A lysine on one strand of the target, a CENP-V/GFA domain-containing protein from Sphingomonadales, stands out at this site: it is a positive charge beside two glutamates and a stretch of nonpolar surface. The binder is a 115-residue nanobody. All structures and binding effects here come from computation, not measurement.

Target sequence: MTTEHKEGGCLCGKVRYSVAWPPLTIVTCACANCQRHSGGAVSVIAVSKREDLDLRGDLRSYTDKGHTGGDVYREFCPNCGSAVITDTPTARANEIIFIKAGTLDETRDLEPSAHCWTGEGQKWMVYPEGAPTMIQQEDF

Starting nanobody: QVQLQESGGGLVQAGGSLRLSCAVSGIFDDIDAIYWYRQAPGKQRELVAIIYKDGSTKYADSAKGRFTISRDNTKNTVYLQMDNLKPEDTAVYYCNALLLLLQYWGQGTQVTVSS

Predicted starting complex, target first:
Amino acid sequence: MTTEHKEGGCLCGKVRYSVAWPPLTIVTCACANCQRHSGGAVSVIAVSKREDLDLRGDLRSYTDKGHTGGDVYREFCPNCGSAVITDTPTARANEIIFIKAGTLDETRDLEPSAHCWTGEGQKWMVYPEGAPTMIQQEDF
Amino acid sequence: QVQLQESGGGLVQAGGSLRLSCAVSGIFDDIDAIYWYRQAPGKQRELVAIIYKDGSTKYADSAKGRFTISRDNTKNTVYLQMDNLKPEDTAVYYCNALLLLLQYWGQGTQVTVSS
């Protein structure tokens, strides 16, 4: 009763989830792979404890390679194509999971605390002041 | 920007206790989680304990009931209290911080448990 939850899911409704709120953090990622996977300028990612996510429905996984060559599992609804989850072996070991926060039912109040991979971002993008921006990981 | 330094390792007899410290320099309040890992010679690095920024904790089965992770925000330090140590706990212990999708590692501290 003391834990707030937010609901979300895919476009067609066949995949639904509940996640404890707030997540550990919310970030944006503008890397080229996130742009391709989302079809947008950025992905908005909620980083949550794995145990805080309760998801029902079937996601299909595409195994991709990340910047460092490690596996990235990009999970989407096979019926409507919505990207819902990103997962990695490291996230599993660390007991965390990445939620594409654009799939939440309510998104207007999302406030990313950082903006990642801005060096690959579209040149028209302007990021709010006060949150760190990272041109690429590994270069700090 | 974030640097981690472990301390508190050493030689201890089986059944003894040690308290490891992970001092964090940089932006401590923004760290999403701090982990203790260990790596014994010839073995893969394994998770020991987690403390999340909301204060919740998790432990590997090998550590449960014997180890306690805690943090002191006034000292920007995370601790691993290790009680009832066994020879199989002998390893290099690393702290690791998760910040904004990135992981930062300390250099490690040796714990040796003699029988």

Numbering is sequential along each chain, not by an antibody scheme. At the start, the binder's CDR2 surrounds that lysine, Lys49, CDR1 meets target Leu24, Thr25 and Asn94, and CDR3 lays leucines against target Val27, Ile96, Phe98, Ala114 and Met134. Every replacement is made in the binder, on the best design so far, called the reference.

## Design 1: positions 53 and 56

With lysine 53 to leucine and serine 56 to lysine, engagement with the target likely fades sharply. In the reference, Lys53 hydrogen-bonds to the backbone of target Leu24, and Ser56 to target Lys49. The variant cannot be placed reliably. Repulsion between the new lysine and Lys49 is plausible, but neither replacement is tested alone.

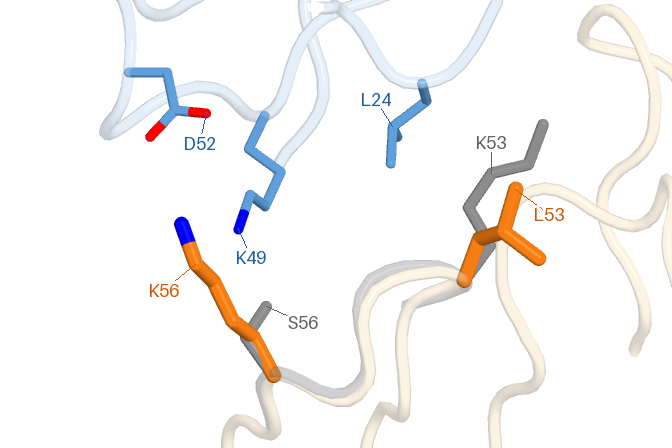
Lysine 53 to leucine and serine 56 to lysine are overlaid on the earlier pose, old side chains gray and new orange, with target Leu24, Lys49 and Asp52 in blue. Each close-up shows one of several predicted models, with close polar atoms joined by dashes; the text goes by what most predictions agree on, which may be fewer bonds.

## Design 2: positions 50, 102 and 103

It would seem that isoleucine 50 to leucine, leucine 102 to tryptophan and glutamine 103 to proline leave predicted affinity about where it was. Position 50 still rests on target Glu95, and position 103 still only grazes target Thr90 and Asn94. Position 102 trades target Gln137 for Phe140, and binder Leu101 picks up target Val47, without evident benefit. The reference stands.

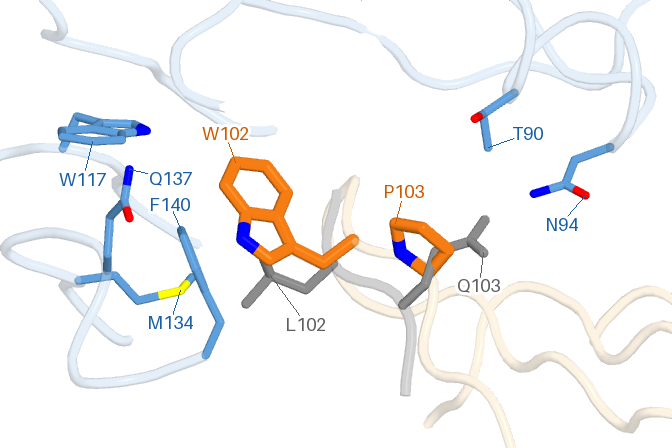
Leucine 102 to tryptophan and glutamine 103 to proline appear with target Thr90, Asn94, Gln137 and Phe140.

## Design 3: positions 50 and 56

Pairing isoleucine 50 to leucine with serine 56 to glutamine likely favors complex formation. Leu50 keeps the contact with target Glu95. Where serine bonds only to target Lys49, glutamine lies against that lysine and hydrogen-bonds to both it and target Glu51. A longer amide that both accepts and donates suits this pair of opposite charges and may explain the gain, though it is not isolated. Both replacements enter the reference.

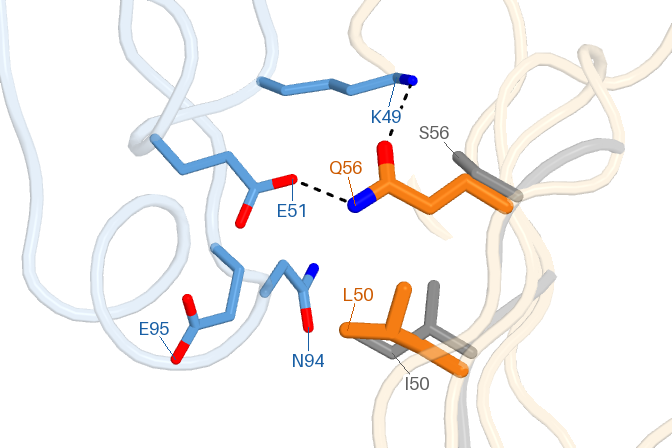
Serine 56 to glutamine and isoleucine 50 to leucine appear with target Lys49, Glu51, Asn94 and Glu95.

## Design 4: position 102

The leucine 102 to tryptophan replacement is predicted to be neutral for affinity. In the current reference, this CDR3 leucine has no lasting partner. Tryptophan reaches target Cys116, Met134 and Gln137, hydrogen-bonding to the last, while binder Gln56 stops leaning on target Lys49. The added contact brings no clear advantage, and leucine stays.

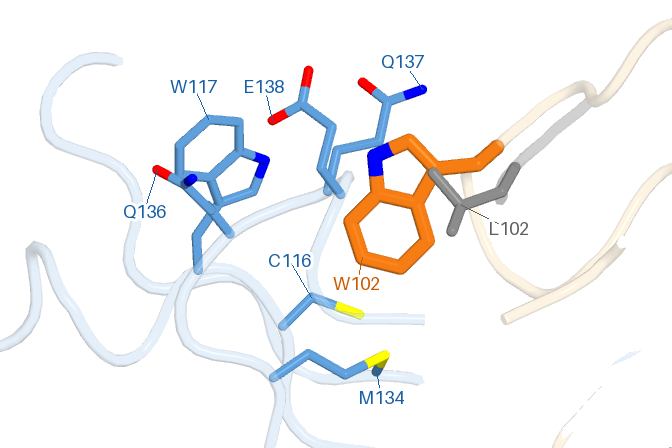
Leucine 102 to tryptophan is shown with target Cys116, Met134 and Gln137.

## Design 5: positions 52, 101 and 103

With tyrosine 52 to arginine, leucine 101 to isoleucine and glutamine 103 to phenylalanine, affinity is expected to fall steeply. In the reference, Tyr52 lies against target Leu24 and Lys49 and bonds to the Glu95 backbone. Leu101 covers target Val27 and Phe98, while Gln103 touches target Thr90 and bonds to Asn94. No dependable pose emerges for the variant, so the loss cannot be apportioned.

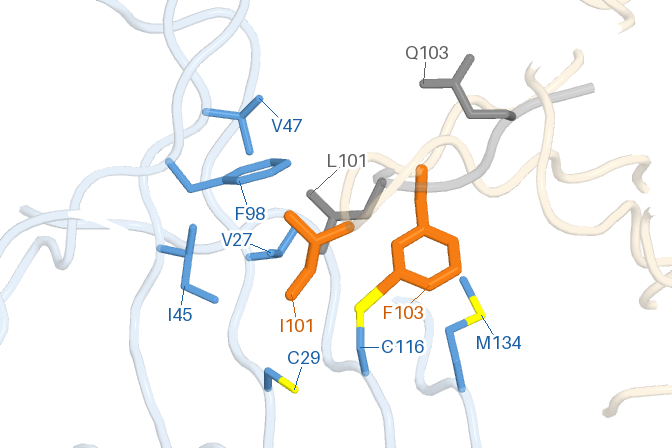
Leucine 101 to isoleucine and glutamine 103 to phenylalanine appear with target Val27, Ile45, Phe98 and Cys116.

## Design 6: positions 35 and 101

Carrying tyrosine 35 to glycine and leucine 101 to threonine, the binder is predicted to underperform the reference. Glycine gives up the CDR1 tyrosine's packing and backbone hydrogen bond at target Asn94. Threonine keeps target Phe98 but leaves Val27, bonding instead to target Gln137 and the Glu138 backbone. The new polar contacts apparently fail to repay what the two larger side chains supply.

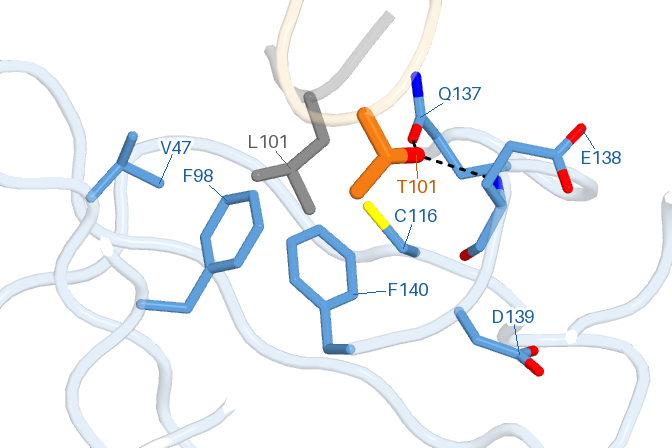
Leucine 101 to threonine is shown with target Phe98, Gln137, Glu138 and Phe140.

## Design 7: position 100

The leucine 100 to isoleucine variant's engagement with the target likely remains steady. Both isomers sit on target Ala114 and Met134, and the variant adds a hydrogen bond from its backbone to target Gln137. This patch seems to accept either branching pattern. The reference keeps leucine.

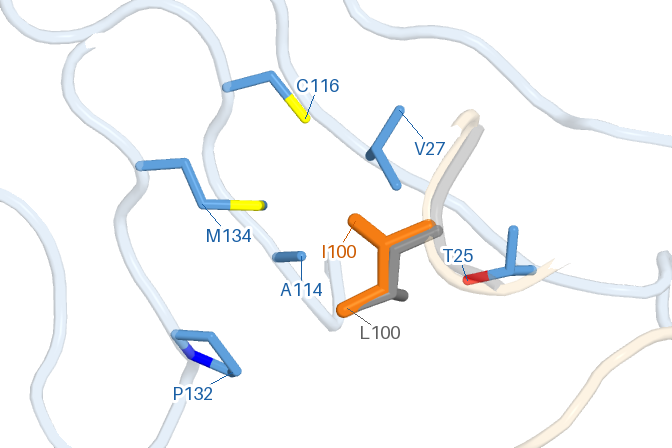
Leucine 100 to isoleucine is shown with target Thr25, Val27, Ala114 and Met134.

## Design 8: position 34

It would seem that isoleucine 34 to methionine leaves predicted affinity higher. Neither side chain at this CDR1 position holds a contact with the target, but others appear: binder Phe28 meets target Met134, binder Asn96 bonds to target Asn94, and binder Leu100 reaches target Val27. The flexible methionine may let the loops settle differently, an indirect effect. Met34 is carried forward.

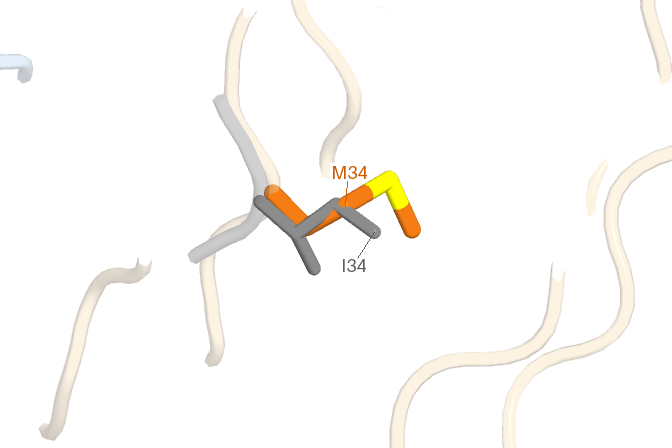
Isoleucine 34 to methionine is shown with no target residue near enough to draw.

## Design 9: position 102

Changing leucine 102 to tryptophan, now alongside Met34, likely leaves complex formation unaffected. Leucine here touches target Gln137 and Glu138. Tryptophan spreads over target Cys116, Met134 and Glu138 and bonds to the Glu138 backbone. The larger ring again seems to offer an equivalent fit, and it is not adopted.

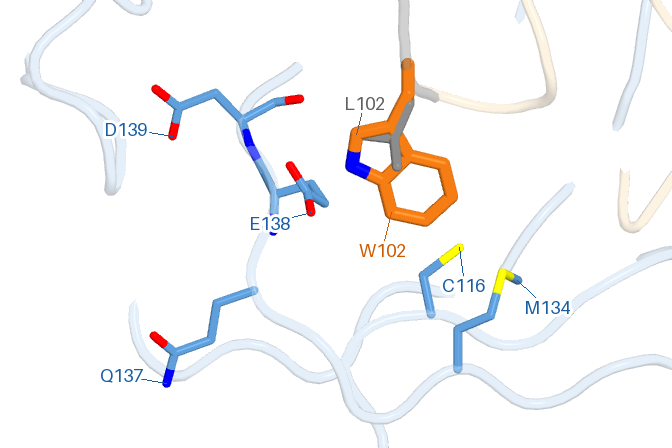
Leucine 102 to tryptophan appears with target Cys116, Met134, Gln137 and Glu138.

## Design 10: positions 56 and 101

The double replacement of glutamine 56 to glutamate and leucine 101 to lysine reduces predicted affinity. Glu56 forms a salt bridge with target Lys49, but puts a negative charge near target Glu51, where glutamine offers a hydrogen bond. Lys101 pairs with target Asp139 but abandons target Val27 and Ile45. Either charge repulsion or the cost of placing a charge among nonpolar residues could outweigh the new salt bridges.

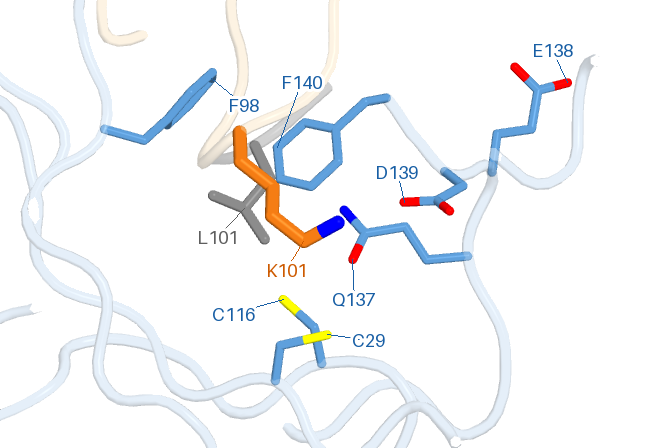
Leucine 101 to lysine is shown with target Cys29, Phe98, Cys116, Asp139 and Phe140.

## Design 11: positions 52 and 101

With tyrosine 52 to lysine and leucine 101 to isoleucine, affinity is expected to drop greatly. The reference's Tyr52 spans target Leu24, Lys49 and Glu95, and its Leu101 nestles among target Val27, Ile45, Phe98, Cys116 and Phe140. The variant's placement is too uncertain to read. As in design 5, a positive charge near target Lys49 is suspect, but both designs also carry Ile101.

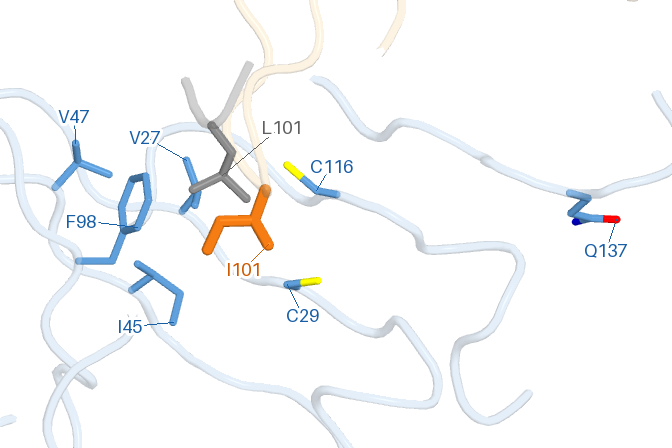
Leucine 101 to isoleucine appears with target Val27, Ile45, Phe98 and Cys116.

## Design 12: position 101

Given leucine 101 to methionine, the binder is predicted to perform like the reference. Methionine meets the same target residues as leucine: Val27, Ile45, Phe98, Cys116 and Phe140. A flexible nonpolar chain of similar size seems to fill this pocket equally well. Leucine is retained.

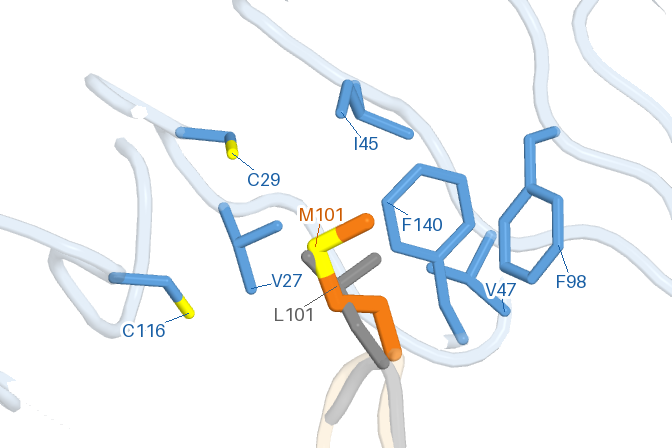
Leucine 101 to methionine is shown with target Val27, Ile45, Phe98, Cys116 and Phe140.

## Design 13: positions 35, 96 and 102

With tyrosine 35 to asparagine, asparagine 96 to leucine and leucine 102 to histidine, engagement likely fades severely. Asn35 bonds to target Asn94 but lacks the tyrosine's packing and backbone bond, and binder positions 37 and 96 lose their hydrogen bonds to the same residue. His102 exchanges target Gln137 for Trp117. The thinned network around Asn94 is a plausible cause, though the replacements are not separated.

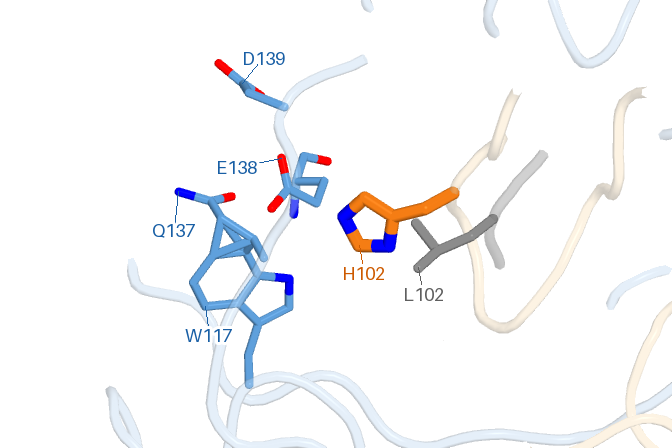
Leucine 102 to histidine appears with target Trp117, Gln137, Glu138 and Asp139.

## Design 14: position 54

It would seem that aspartate 54 to serine leaves predicted affinity far lower. The salt bridge to target Lys49 disappears, and the short, neutral serine finds no partner. Nearby in CDR2, Tyr52 loses its bond to the target's Glu95 backbone, and Lys53 its packing against target Leu24. This single replacement suggests that the charge pair also steadies the surrounding loop.

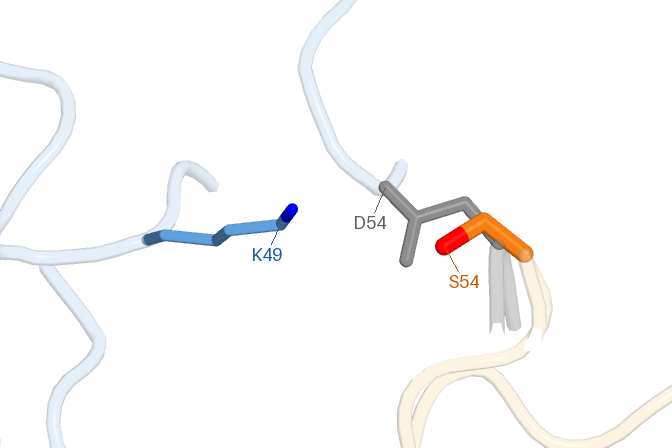
Aspartate 54 to serine is shown with target Lys49.

## Design 15: positions 29, 102 and 103

Combining aspartate 29 to serine, leucine 102 to tryptophan and glutamine 103 to asparagine likely favors complex formation. Asp29 only brushes target Ser113, and serine makes no persistent contact. Trp102 covers target Cys116 and Met134, keeping Gln137 but leaving Glu138. Asn103 preserves glutamine's contacts with target Thr90 and Asn94. These modest shifts do not readily explain the gain. All three replacements join the reference.

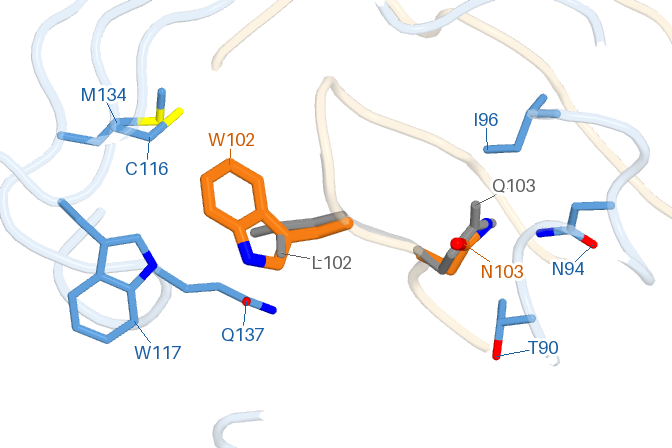
Leucine 102 to tryptophan and glutamine 103 to asparagine appear with target Thr90, Asn94, Cys116, Met134 and Gln137.

## Design 16: position 52

The tyrosine 52 to histidine replacement greatly reduces predicted affinity. Histidine still lies against target Leu24 and Lys49, but the hydrogen bond to the target's Glu95 backbone is gone, as is binder Leu50's contact with that glutamate. The smaller ring probably cannot span the distance that tyrosine and its hydroxyl cover. A need for that shape would also fit the arginine and lysine designs.

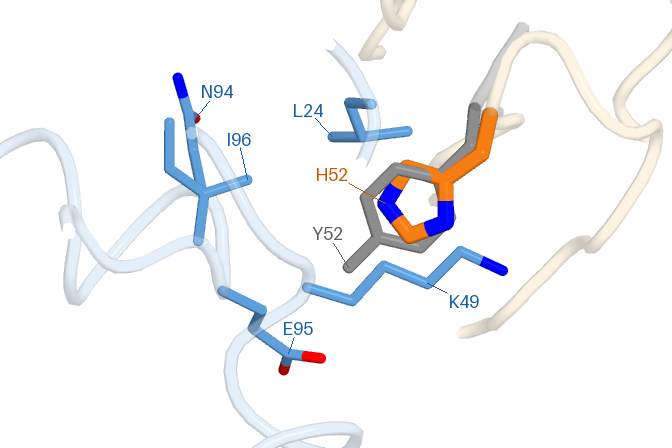
Tyrosine 52 to histidine is shown with target Leu24, Lys49, Asn94 and Glu95.

## Design 17: position 102

On returning tryptophan 102 to leucine, affinity is expected to stay put. Leucine leaves target Cys116 and Met134 and lies along target Gln137 through Phe140, while binder Leu101 regains Cys116. Tryptophan thus looks dispensable, which points to Ser29, Asn103 or both for the gain in design 15. The reference keeps Trp102.

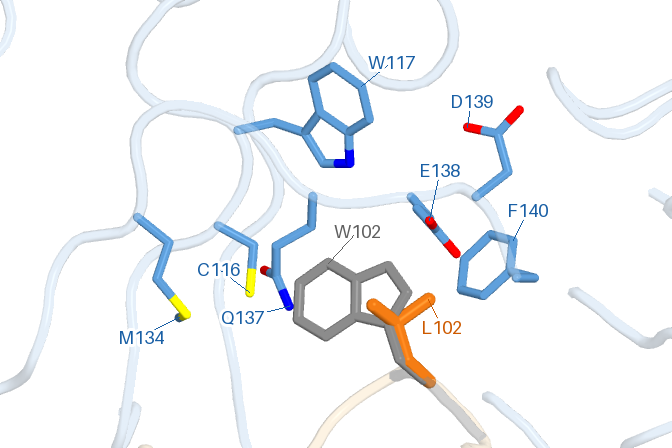
Tryptophan 102 to leucine appears with target Cys116, Met134 and Gln137 through Phe140.

## Design 18: positions 32 and 35

With aspartate 32 to glutamate and tyrosine 35 to lysine, the binder is predicted to fall far short of the reference. Glu32 keeps the contacts with target Leu24 and Thr25. Lys35 bonds to target Asn94 without the tyrosine's packing or backbone bond, binder Tyr37 loses its bond to Asn94, and binder Leu98 slips off target Ile96. Losing Tyr35 is the likelier cause, in line with designs 6 and 13, although it is never replaced alone.

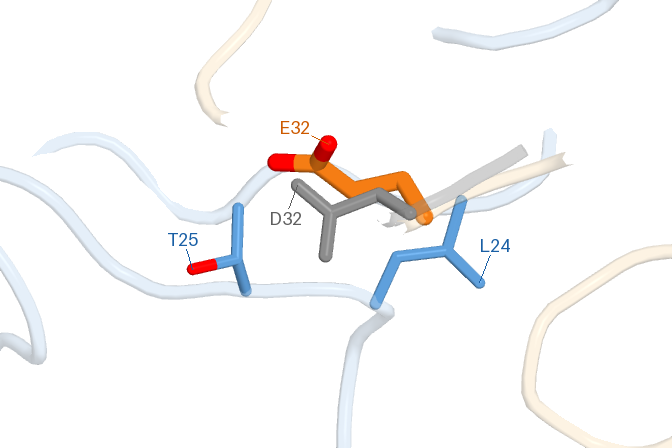
Aspartate 32 to glutamate is shown with target Leu24 and Thr25.

## The resulting design

Design 15 is the best overall, predicted to bind far better than the start, with a confidently modelled interface. It carries aspartate 29 to serine, isoleucine 34 to methionine, isoleucine 50 to leucine, serine 56 to glutamine, leucine 102 to tryptophan and glutamine 103 to asparagine.

Final sequence: QVQLQESGGGLVQAGGSLRLSCAVSGIFSDIDAMYWYRQAPGKQRELVALIYKDGQTKYADSAKGRFTISRDNTKNTVYLQMDNLKPEDTAVYYCNALLLLWNYWGQGTQVTVSS

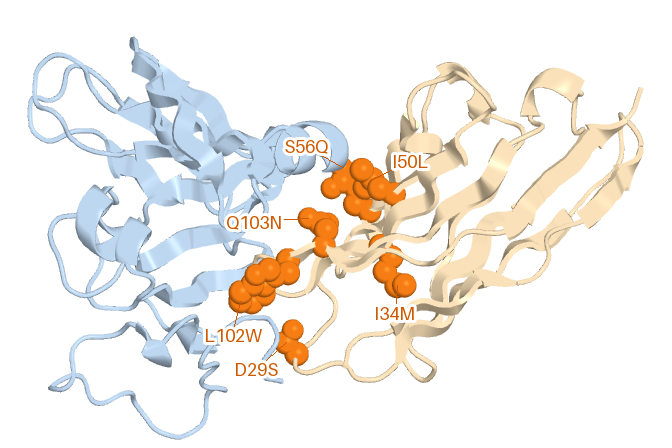
The whole final complex shows the target in pale blue and the binder in pale orange, with side chains that differ from the start as orange spheres.

## What this target wants

The predictions favor a CDR2 built around target Lys49. The firmest evidence, from single replacements, supports an acidic Asp54 for the salt bridge and Tyr52 for packing and a bond to the target's Glu95 backbone. A neutral glutamine at binder position 56 appears to suit target Lys49 and Glu51 together. Around target Asn94, the favored designs keep binder Tyr35 and Tyr37, with an amide at 103.

In CDR3, the predictions favor medium nonpolar side chains: leucine or isoleucine at 100, and leucine or methionine at 101. Position 102 takes leucine or tryptophan about equally, while Met34 in CDR1 helps without a direct contact.

They argue against serine at binder position 54 and histidine at 52. Less certainly, because these come only in combinations, they disfavor replacing Tyr35, a positive charge at 52, either charge at 56, and polar or beta-branched residues at 101. New hydrogen bonds or salt bridges appear to be a poor trade when they cost established nonpolar packing or bring like charges together.